The target is a transposon-like protein from Enhygromyxa salina: MADVAAHLVDEVFPEVPVRQWVCSLPWRLRYAMGYDRKLCADVLDAFIVSLRRSLRCRAKAKLGLRSVEDALFGALTFIQRADSSLRLNVHFHCLVLDGVYVRDDEGELRFHSLGAPTREEVTEVARWTHERLGRVLERHGCQRR

The starting design is a 63-residue minibinder: MVVKIDSDLDVRVQDVKLDKEAAKAAVEVIKAQLEGKKIRRVKVRIKQGDKYEEYEVEIVFFS

Here is the predicted structure of the unmutated complex.
Amino acid sequence: MADVAAHLVDEVFPEVPVRQWVCSLPWRLRYAMGYDRKLCADVLDAFIVSLRRSLRCRAKAKLGLRSVEDALFGALTFIQRADSSLRLNVHFHCLVLDGVYVRDDEGELRFHSLGAPTREEVTEVARWTHERLGRVLERHGCQRR
Amino acid sequence: MVVKIDSDLDVRVQDVKLDKEAAKAAVEVIKAQLEGKKIRRVKVRIKQGDKYEEYEVEIVFFS
């Protein structure tokens, strides 16, 4: 009885793979990030754009797409504003689809899995985010280290 | 997996252990946004130990 029910649930409702990415920022920025919503949004954008670039480039290569723009990136972000000690500490958590959507000839979205990122791919996202973060901080008048 | 850049930035990637309801909801929200529906903010409850914490989720799409 229970075996049949568990089997049915697992096979009838397959999941689109979702992976968590977390971006933690320098501690020195905690107050600026907590109180300046425009800065916070621009820093989040630096991370999201870098994630999107990585997944879209991987999809283009794997699927033989003509343009990275054909690969539709999807993520939900949430902002953790307090750590376990209830102090102000802003982290970006992203639930990122582990793949992309591509439109077929009828215009329907089809999901294509990409699998887990390699360490090299995560390093690339981190490096791109760091480079973009530098420009964001300069635009906002925040001194780099 | 954790990657650090200049001690200034950590990017961490991990498998998500969401229950099936939360994962399904996340995928449905993302797909709706890709189809042009406007869903800008939702509240998400995440379990911390034996308590739930509510977080504001900002939906980000890039076409």
């Amino acid at each position: 009885m229970a075996d049949v029910a568990a089997h049915l649930v697992d096979e009838v409702f397959p999941e689109v793979p979702v992976r968590q990415w977390v971006c933690s920022l320098p501690w020195r920025l905690r107050y600026a990030m907590g109180y300046d919503r425009k800065l916070c949004a621009d820093v989040l954008d630096a991370f999201i754009v870098s994630l999107r670039r990585s997944l879209r480039c991987r999809a283009k290569a794997k699927l033989g797409l003509r343009s990275v723009e054909d690969a539709l990136f999807g993520a939900l972000t949430f902002i953790q504003r307090a750590d376990s000690s209830l102090r102000l500490n802003v982290h970006f958590h992203c639930l990122v689809l582990d793949g992309v959507y591509v439109r077929d000839d009828e215009g329907e979205l089809r999901f294509h899995s990409l699998g887990a990122p390699t360490r090299e791919e995560v390093t690339e996202v981190a490096r791109w985010t760091h480079e973009r973060l530098g420009r964001v901080l300069e635009r906002h008048g925040c001194q780099r280290r | 997996m954790v990657v650090k850049i200049d001690s200034d930035l950590d990017v961490r990637v991990q498998d998500v252990k969401l229950d099936k309801e939360a994962a399904k909801a996340a995928v449905e929200v993302i797909k709706a946004q890709l189809e042009g529906k406007k869903i800008r903010r939702v509240k998400v409850r995440i379990k911390q130990g034996d308590k739930y914490e509510e977080y504001e989720v900002e939906i980000v799409f890039f076409s």

The site runs along a target sheet and its neighbouring helices. Binder strand 2 pairs with the target backbone from Q20 to S24, while strand 1 lies against the target helix bearing R119 to H130. Binder strand 4 pairs with the target at T77, and the binder's helix covers a hydrophobic patch around target L76 and L97. Every structure and binding outcome here comes from computation, and none has been measured. Each candidate is compared with the template, meaning the best design so far.

Our model suggests that D15V makes little difference to recognition of the target. The binder's loop aspartate forms a salt bridge with target R19, whereas valine rests against target R19, W21 and V122. The added nonpolar contact may roughly repay the lost charge pair. The starting design remains the template.

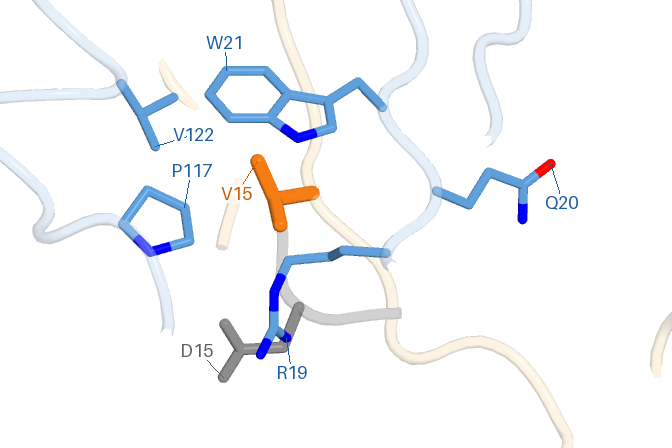
D15V near target R19, W21 and V122, with the old binder laid onto the new pose, the old side chain gray, the new one orange and the target's residues blue. These views use one predicted model apiece and draw its polar contacts as dashes; the text follows the consensus of the predictions, so the two can differ.

Were the binder to take on S7L+V11T+D15N+K20I, the predicted result would be weaker binding. The model cannot place this candidate reliably, so there are no new contacts to read. In the template, binder S7 has no steady partner, D15 and K20 pair with target R19 and D10 respectively, and V11 sits among target W21, F47 and A126. A threonine hydroxyl in that greasy pocket is a plausible cost, as are the missing charges, but the effects cannot be separated. The set is dropped.

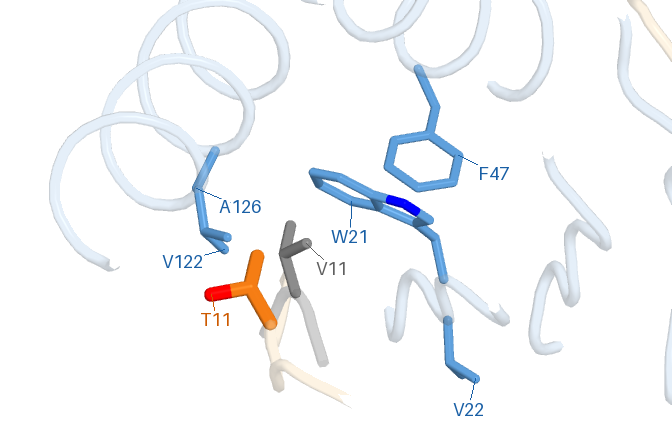
V11T laid onto the earlier design's pose, near target W21, F47 and A126.

With R12E applied, binding is presumably maintained. This strand 2 position keeps its backbone hydrogen bond to target V22, although glutamate gives up the arginine's packing against that residue. Tolerance of a charge reversal suggests that the main chain does the work here. The template keeps arginine.

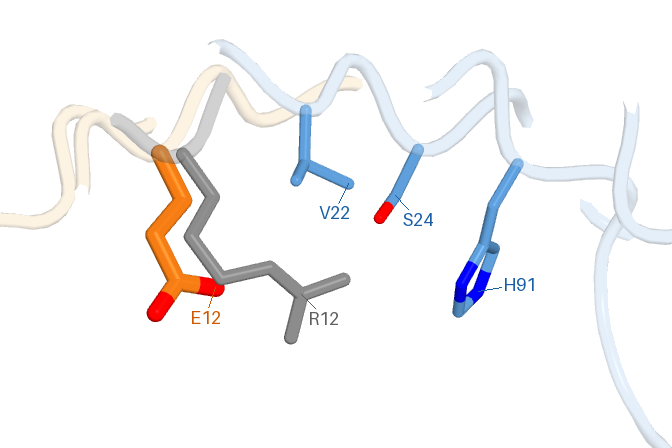
R12E with target V22, S24 and H91.

After D15W, the computed affinity is about the same, and the substitution is not kept. Tryptophan replaces the salt bridge with packing against target R19 and W21. Since a small and a large hydrophobe both stand in for aspartate, this loop position appears permissive.

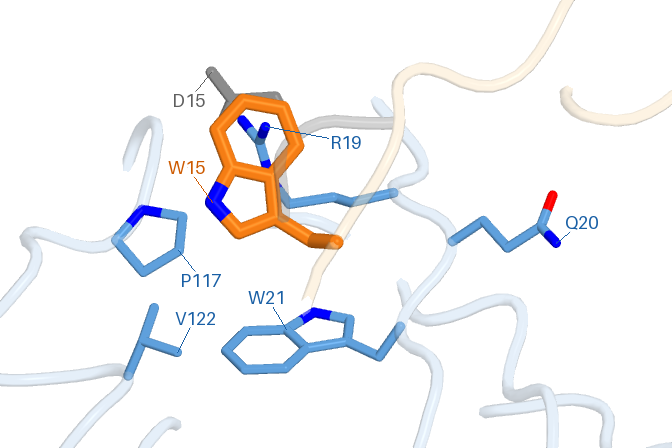
D15W near target R19 and W21, with the old binder laid onto the new pose.

Introducing I5V+D15Q+E35P+F62V is expected to lower binding, and the candidate is discarded. No trustworthy pose emerges. In the template, binder I5 lies against target A126, R127 and H130, and F62 against target I48 and F73, so valines could leave gaps at both. D15Q removes a charge, and proline could disturb the binder's helix at position 35, which only grazes target L109. Any of these might contribute.

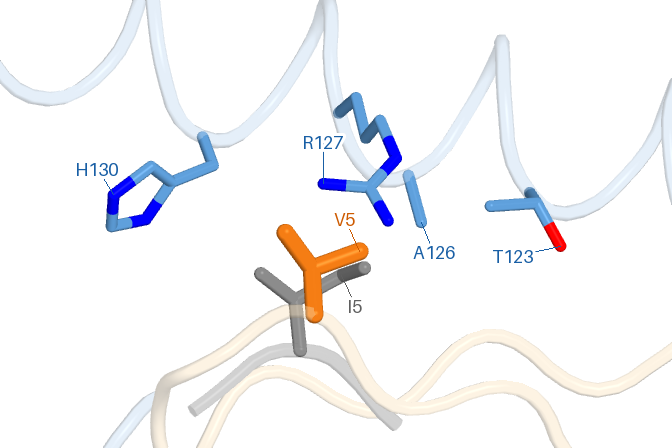
I5V with target T123, A126, R127 and H130.

Engineered into the template, D10Q roughly preserves predicted binding. Either residue holds target S24 through a backbone hydrogen bond, which needs no particular side chain. Binder V3 and V11 pick up contacts with target R119 and V122 respectively, without evident benefit, and aspartate stays.

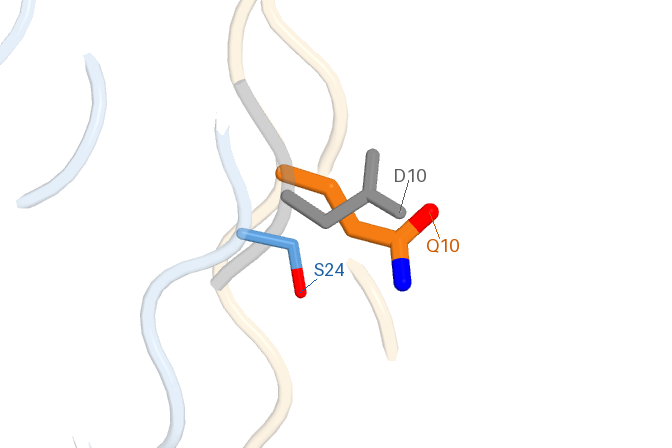
D10Q beside target S24.

Our model suggests that V2I+K31I+E35F+Y55Q leaves recognition about where it was. Binder position 2 keeps its hydrogen bond with target R119, and position 31 remains peripheral. The new F35 settles against target L109, but Q55 gives up most of the tyrosine's contact with target F78 and Q80. Gains and losses may cancel, though the pose also shifts, which clouds the reading. None of these carries forward.

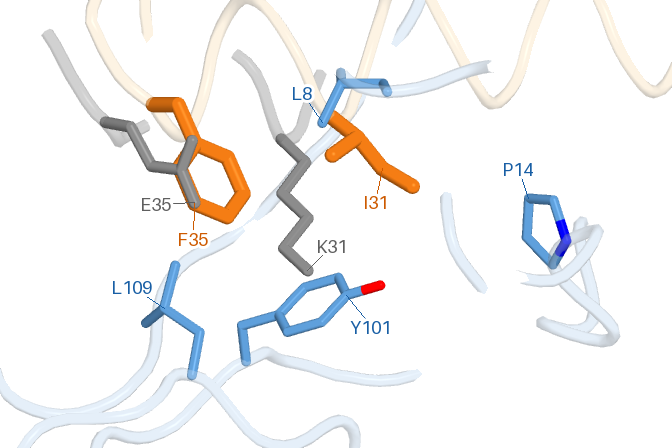
K31I+E35F with target L8, P14, Y101 and L109.

Were the binder to take on D8W, we would expect essentially no change in binding. The strand 2 aspartate touches target P26 and forms a salt bridge with target R28. Tryptophan spreads across target L25, P26, H130, L133, L137 and R144, and hydrogen bonds to H130. However, the salt bridge goes, as does binder Y55's contact with target F78, which may explain why the larger footprint brings no advantage. The template is unchanged.

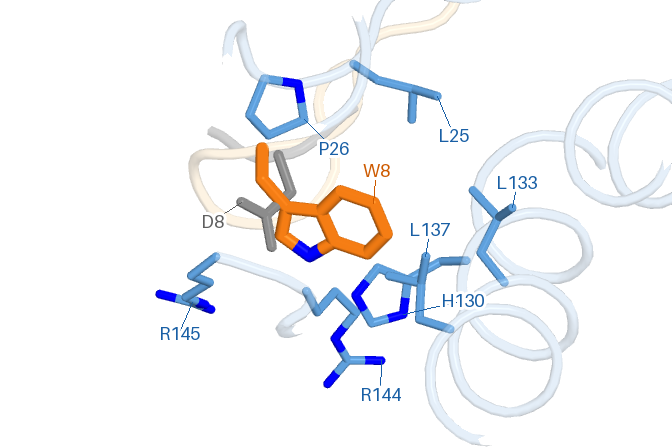
D8W among target L25, P26, H130, L133, L137 and R144.

With K31R applied, predicted binding holds steady. The helix lysine only brushes target Y101 and L109, and arginine only brushes Y101. Swapping one long cation for another at the rim changes little, and lysine stays.

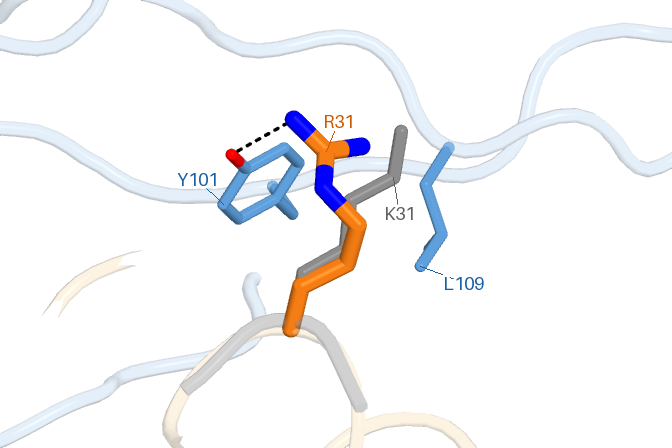
K31R near target Y101 and L109.

After V57Y, the modelled affinity is higher. On binder strand 4, valine reaches target L76 and F78, and tyrosine extends that contact to target T77 and L95. The ring probably fills space over the hydrophobic sheet that valine leaves open. Binder V42 and E35 also gain contacts with target L76 and L109, while binder I46 and F62 lose theirs with target F78 and F73. This candidate becomes the template.

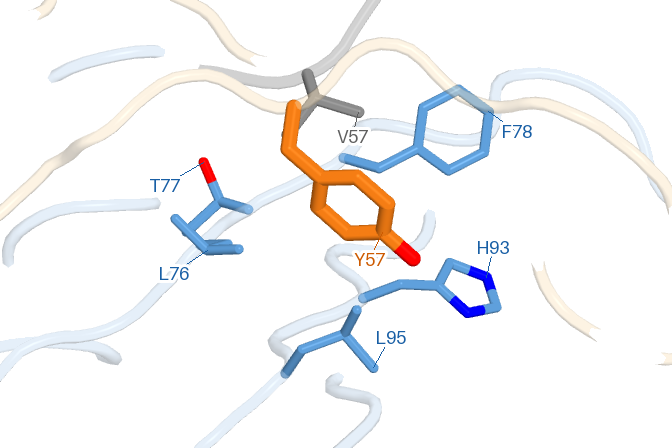
V57Y with target L76, T77, F78, H93 and L95.

Introducing F61I is predicted to leave binding intact. In this template, the strand 4 phenylalanine lies against target helix residues D45, I48 and V49, whereas isoleucine finds no steady partner. Binder F62 regains target F73, which may compensate, or the ring at 61 may simply contribute little. The substitution is not adopted.

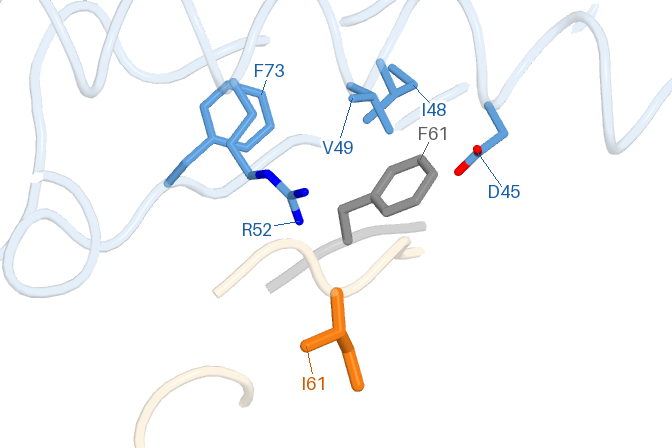
F61I near target D45, I48, V49, R52 and F73.

Engineered into the template, S63Y loosens modelled binding and is rejected. The binder's terminal serine makes a backbone hydrogen bond with target F73, and with tyrosine this gives way to a hydrogen bond to target R56. A bulky ring may pull the end of the strand away from its partner.

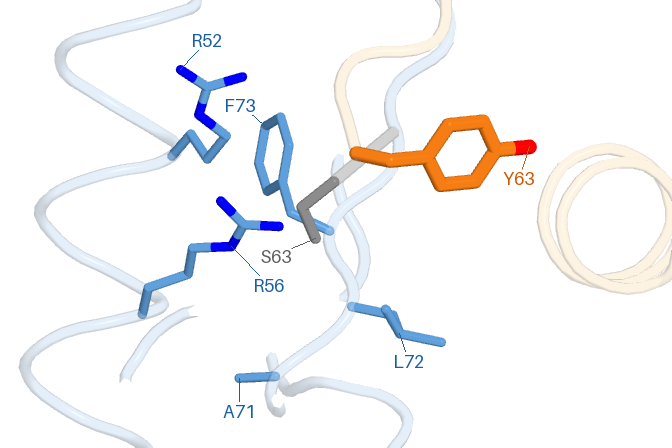
S63Y near target R52, R56, L72 and F73.

Our model suggests that V16E greatly enhances recognition of the target. The loop valine lies against target V18 and Q20, while glutamate makes only glancing contact with target R19. Elsewhere, binder Q14 gains a hydrogen bond to target R19, binder D8 gains packing and a hydrogen bond with target H130, and binder D15 loses its salt bridge to target R19. The glutamate's own contacts do not explain so large a gain, though a resettling of the loop and adjoining strand might. V16E joins V57Y in the template.

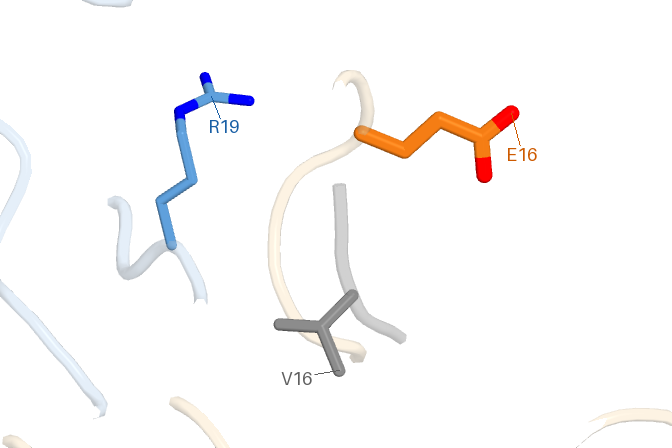
V16E beside target R19, with the old binder laid onto the new pose.

Were the binder to take on F61Y, the expected result would be an improvement in binding. Phenylalanine now sits against target L44 and D45, whereas tyrosine just skims target R52. A hydroxyl might suit this partly charged helix face, but the contacts offer no clear explanation, especially as isoleucine also loses contact here and is neutral. F61Y is carried forward.

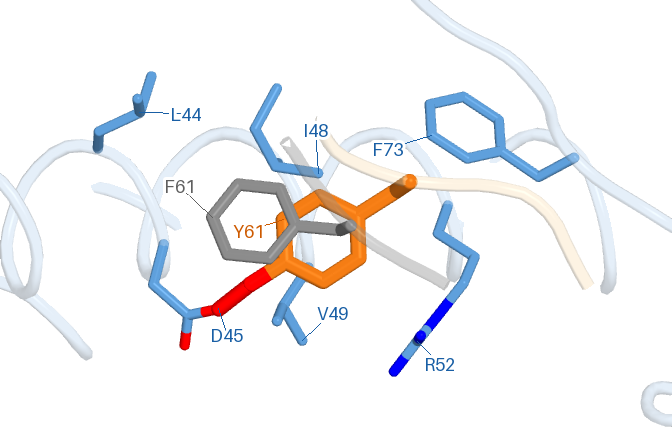
F61Y near target L44, D45, I48 and R52.

With K17P applied, binding is presumably reduced. The binder's loop lysine rests on target P17, while the substituted proline meets target R19 instead. Farther off, binder I46 loses target L95 and binder Y55 loses target F78. Proline restricts the backbone and removes an amide hydrogen, so it may reshape the loop enough to disturb packing elsewhere. Lysine is retained.

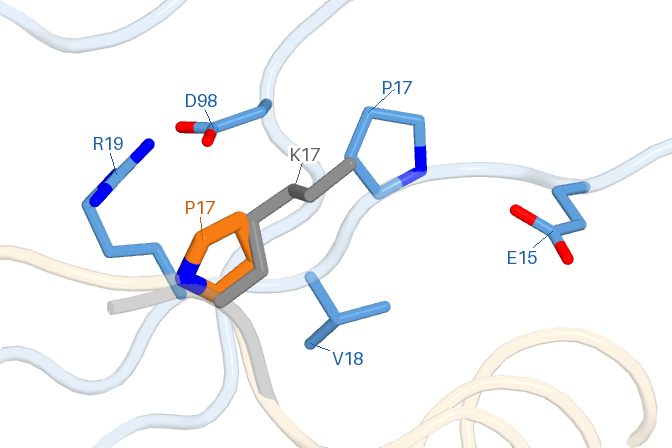
K17P near target P17, V18 and R19.

After E58D, the predicted affinity is much the same. The shorter acid keeps strand 4's backbone hydrogen bond to target T77. Binder R12 and F62 gain contacts with target V22 and I48, while binder E35 comes close to the like-charged target E108. Side-chain length seems to matter little at 58, and the template stands.

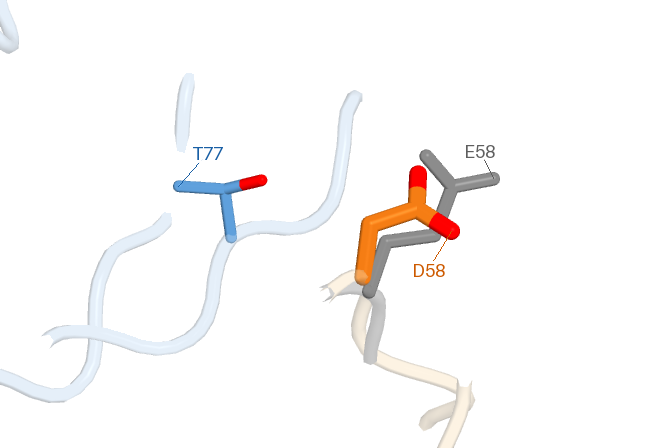
E58D beside target T77.

Introducing K20E should, by the model, leave binding unaffected. Binder K20 pairs with target D10 in the starting design, but in this template it only grazes target E15, as does the glutamate. The position is probably too loosely engaged for its charge to matter. Lysine stays.

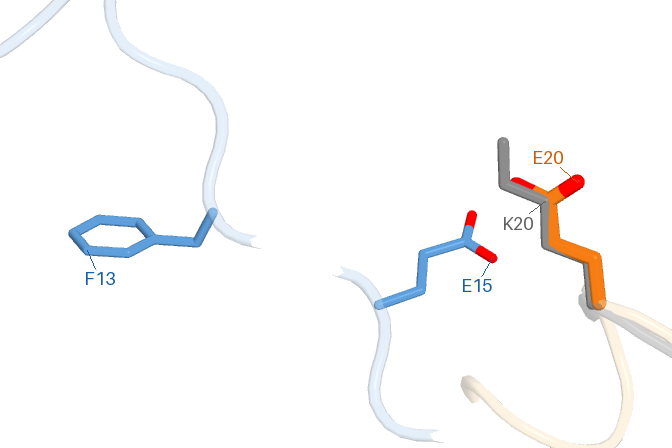
K20E near target F13 and E15.

Engineered into the template, A23S+A26V+E58D+S63E tightens predicted binding. In the binder's helix, S23 keeps alanine's contact with target V18. Where A26 scarcely reaches target L76 and L95, valine fits against both and against target V18. D58 retains the backbone bond to target T77, and binder I59 now pairs with that residue too. At the terminus, a loosely attached serine becomes a glutamate that forms a salt bridge with target R52, with hydrogen bonds to target R56 and the backbone of target F73.

There are other shifts, including binder L34 gaining target L8 and binder I30 losing target A75 and L76. Better filling at 26 and a charge match at 63 are both plausible causes, but neither is tested alone, and E58D by itself is neutral. The whole set enters the template.

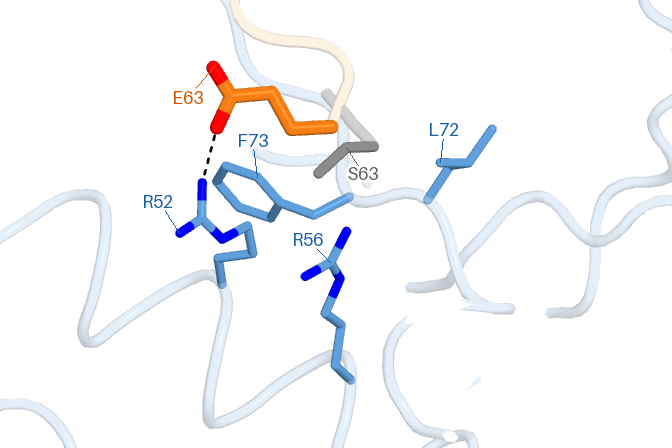
S63E with target R52, R56, L72 and F73.

Our model suggests that E56I has no appreciable effect on recognition. Both side chains at this strand 4 position make only marginal contact with target F78, so the added hydrophobicity apparently has nothing to bury against. Glutamate stays.

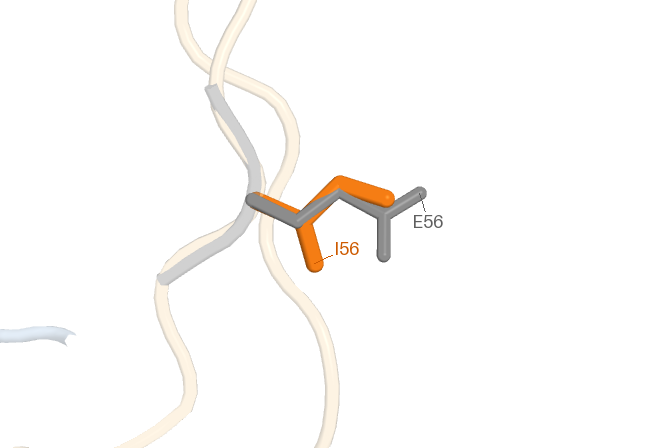
E56I, with no target residue close enough to be drawn.

The best design overall carries V16E+A23S+A26V+V57Y+E58D+F61Y+S63E. It has a confidently modelled interface and is predicted to bind far better than the start.

Its sequence is: MVVKIDSDLDVRVQDEKLDKEASKAVVEVIKAQLEGKKIRRVKVRIKQGDKYEEYEYDIVYFE

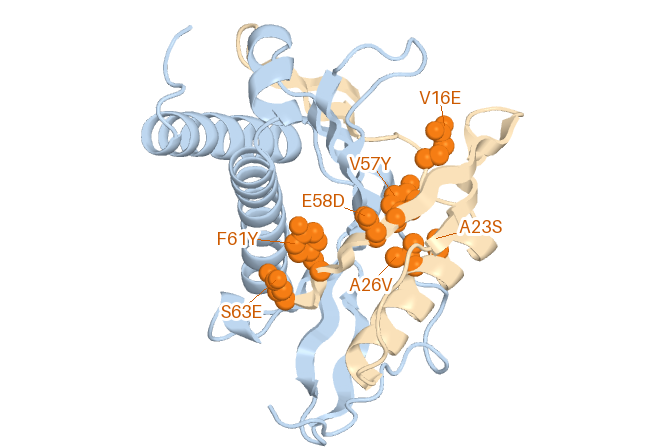
The whole final complex, with the target pale blue, the binder pale orange and the side chains that differ from the start as orange spheres.

For this target, the predictions favor backbone pairing along both strands: binder 10, 12 and 14 with target S24, V22 and Q20, and binder 58, 59, 61 and 63 with target T77, A75 and F73. Side chains at 10, 12 and 58 tolerate the swaps tried. Hydrophobic residues at binder 3, 5, 9, 11 and 13 cover target W21 and the helix from R119 to H130, and those at 18, 26, 29 and 30 cover the sheet around target L76, L95 and L97.

The clearest preferences are tyrosine at binder 57, reaching target L95, and glutamate at 16 and tyrosine at 61, whose benefits are harder to trace. Valine at 26 and glutamate at 63, facing target R52, are supported only as part of a group. The predictions argue against proline at 17 and tyrosine at 63 and, less certainly, against a polar residue at 11, smaller side chains at 5 and 62, or proline at 35. Extra hydrophobic surface at 8, 15 or 56 brings no predicted gain.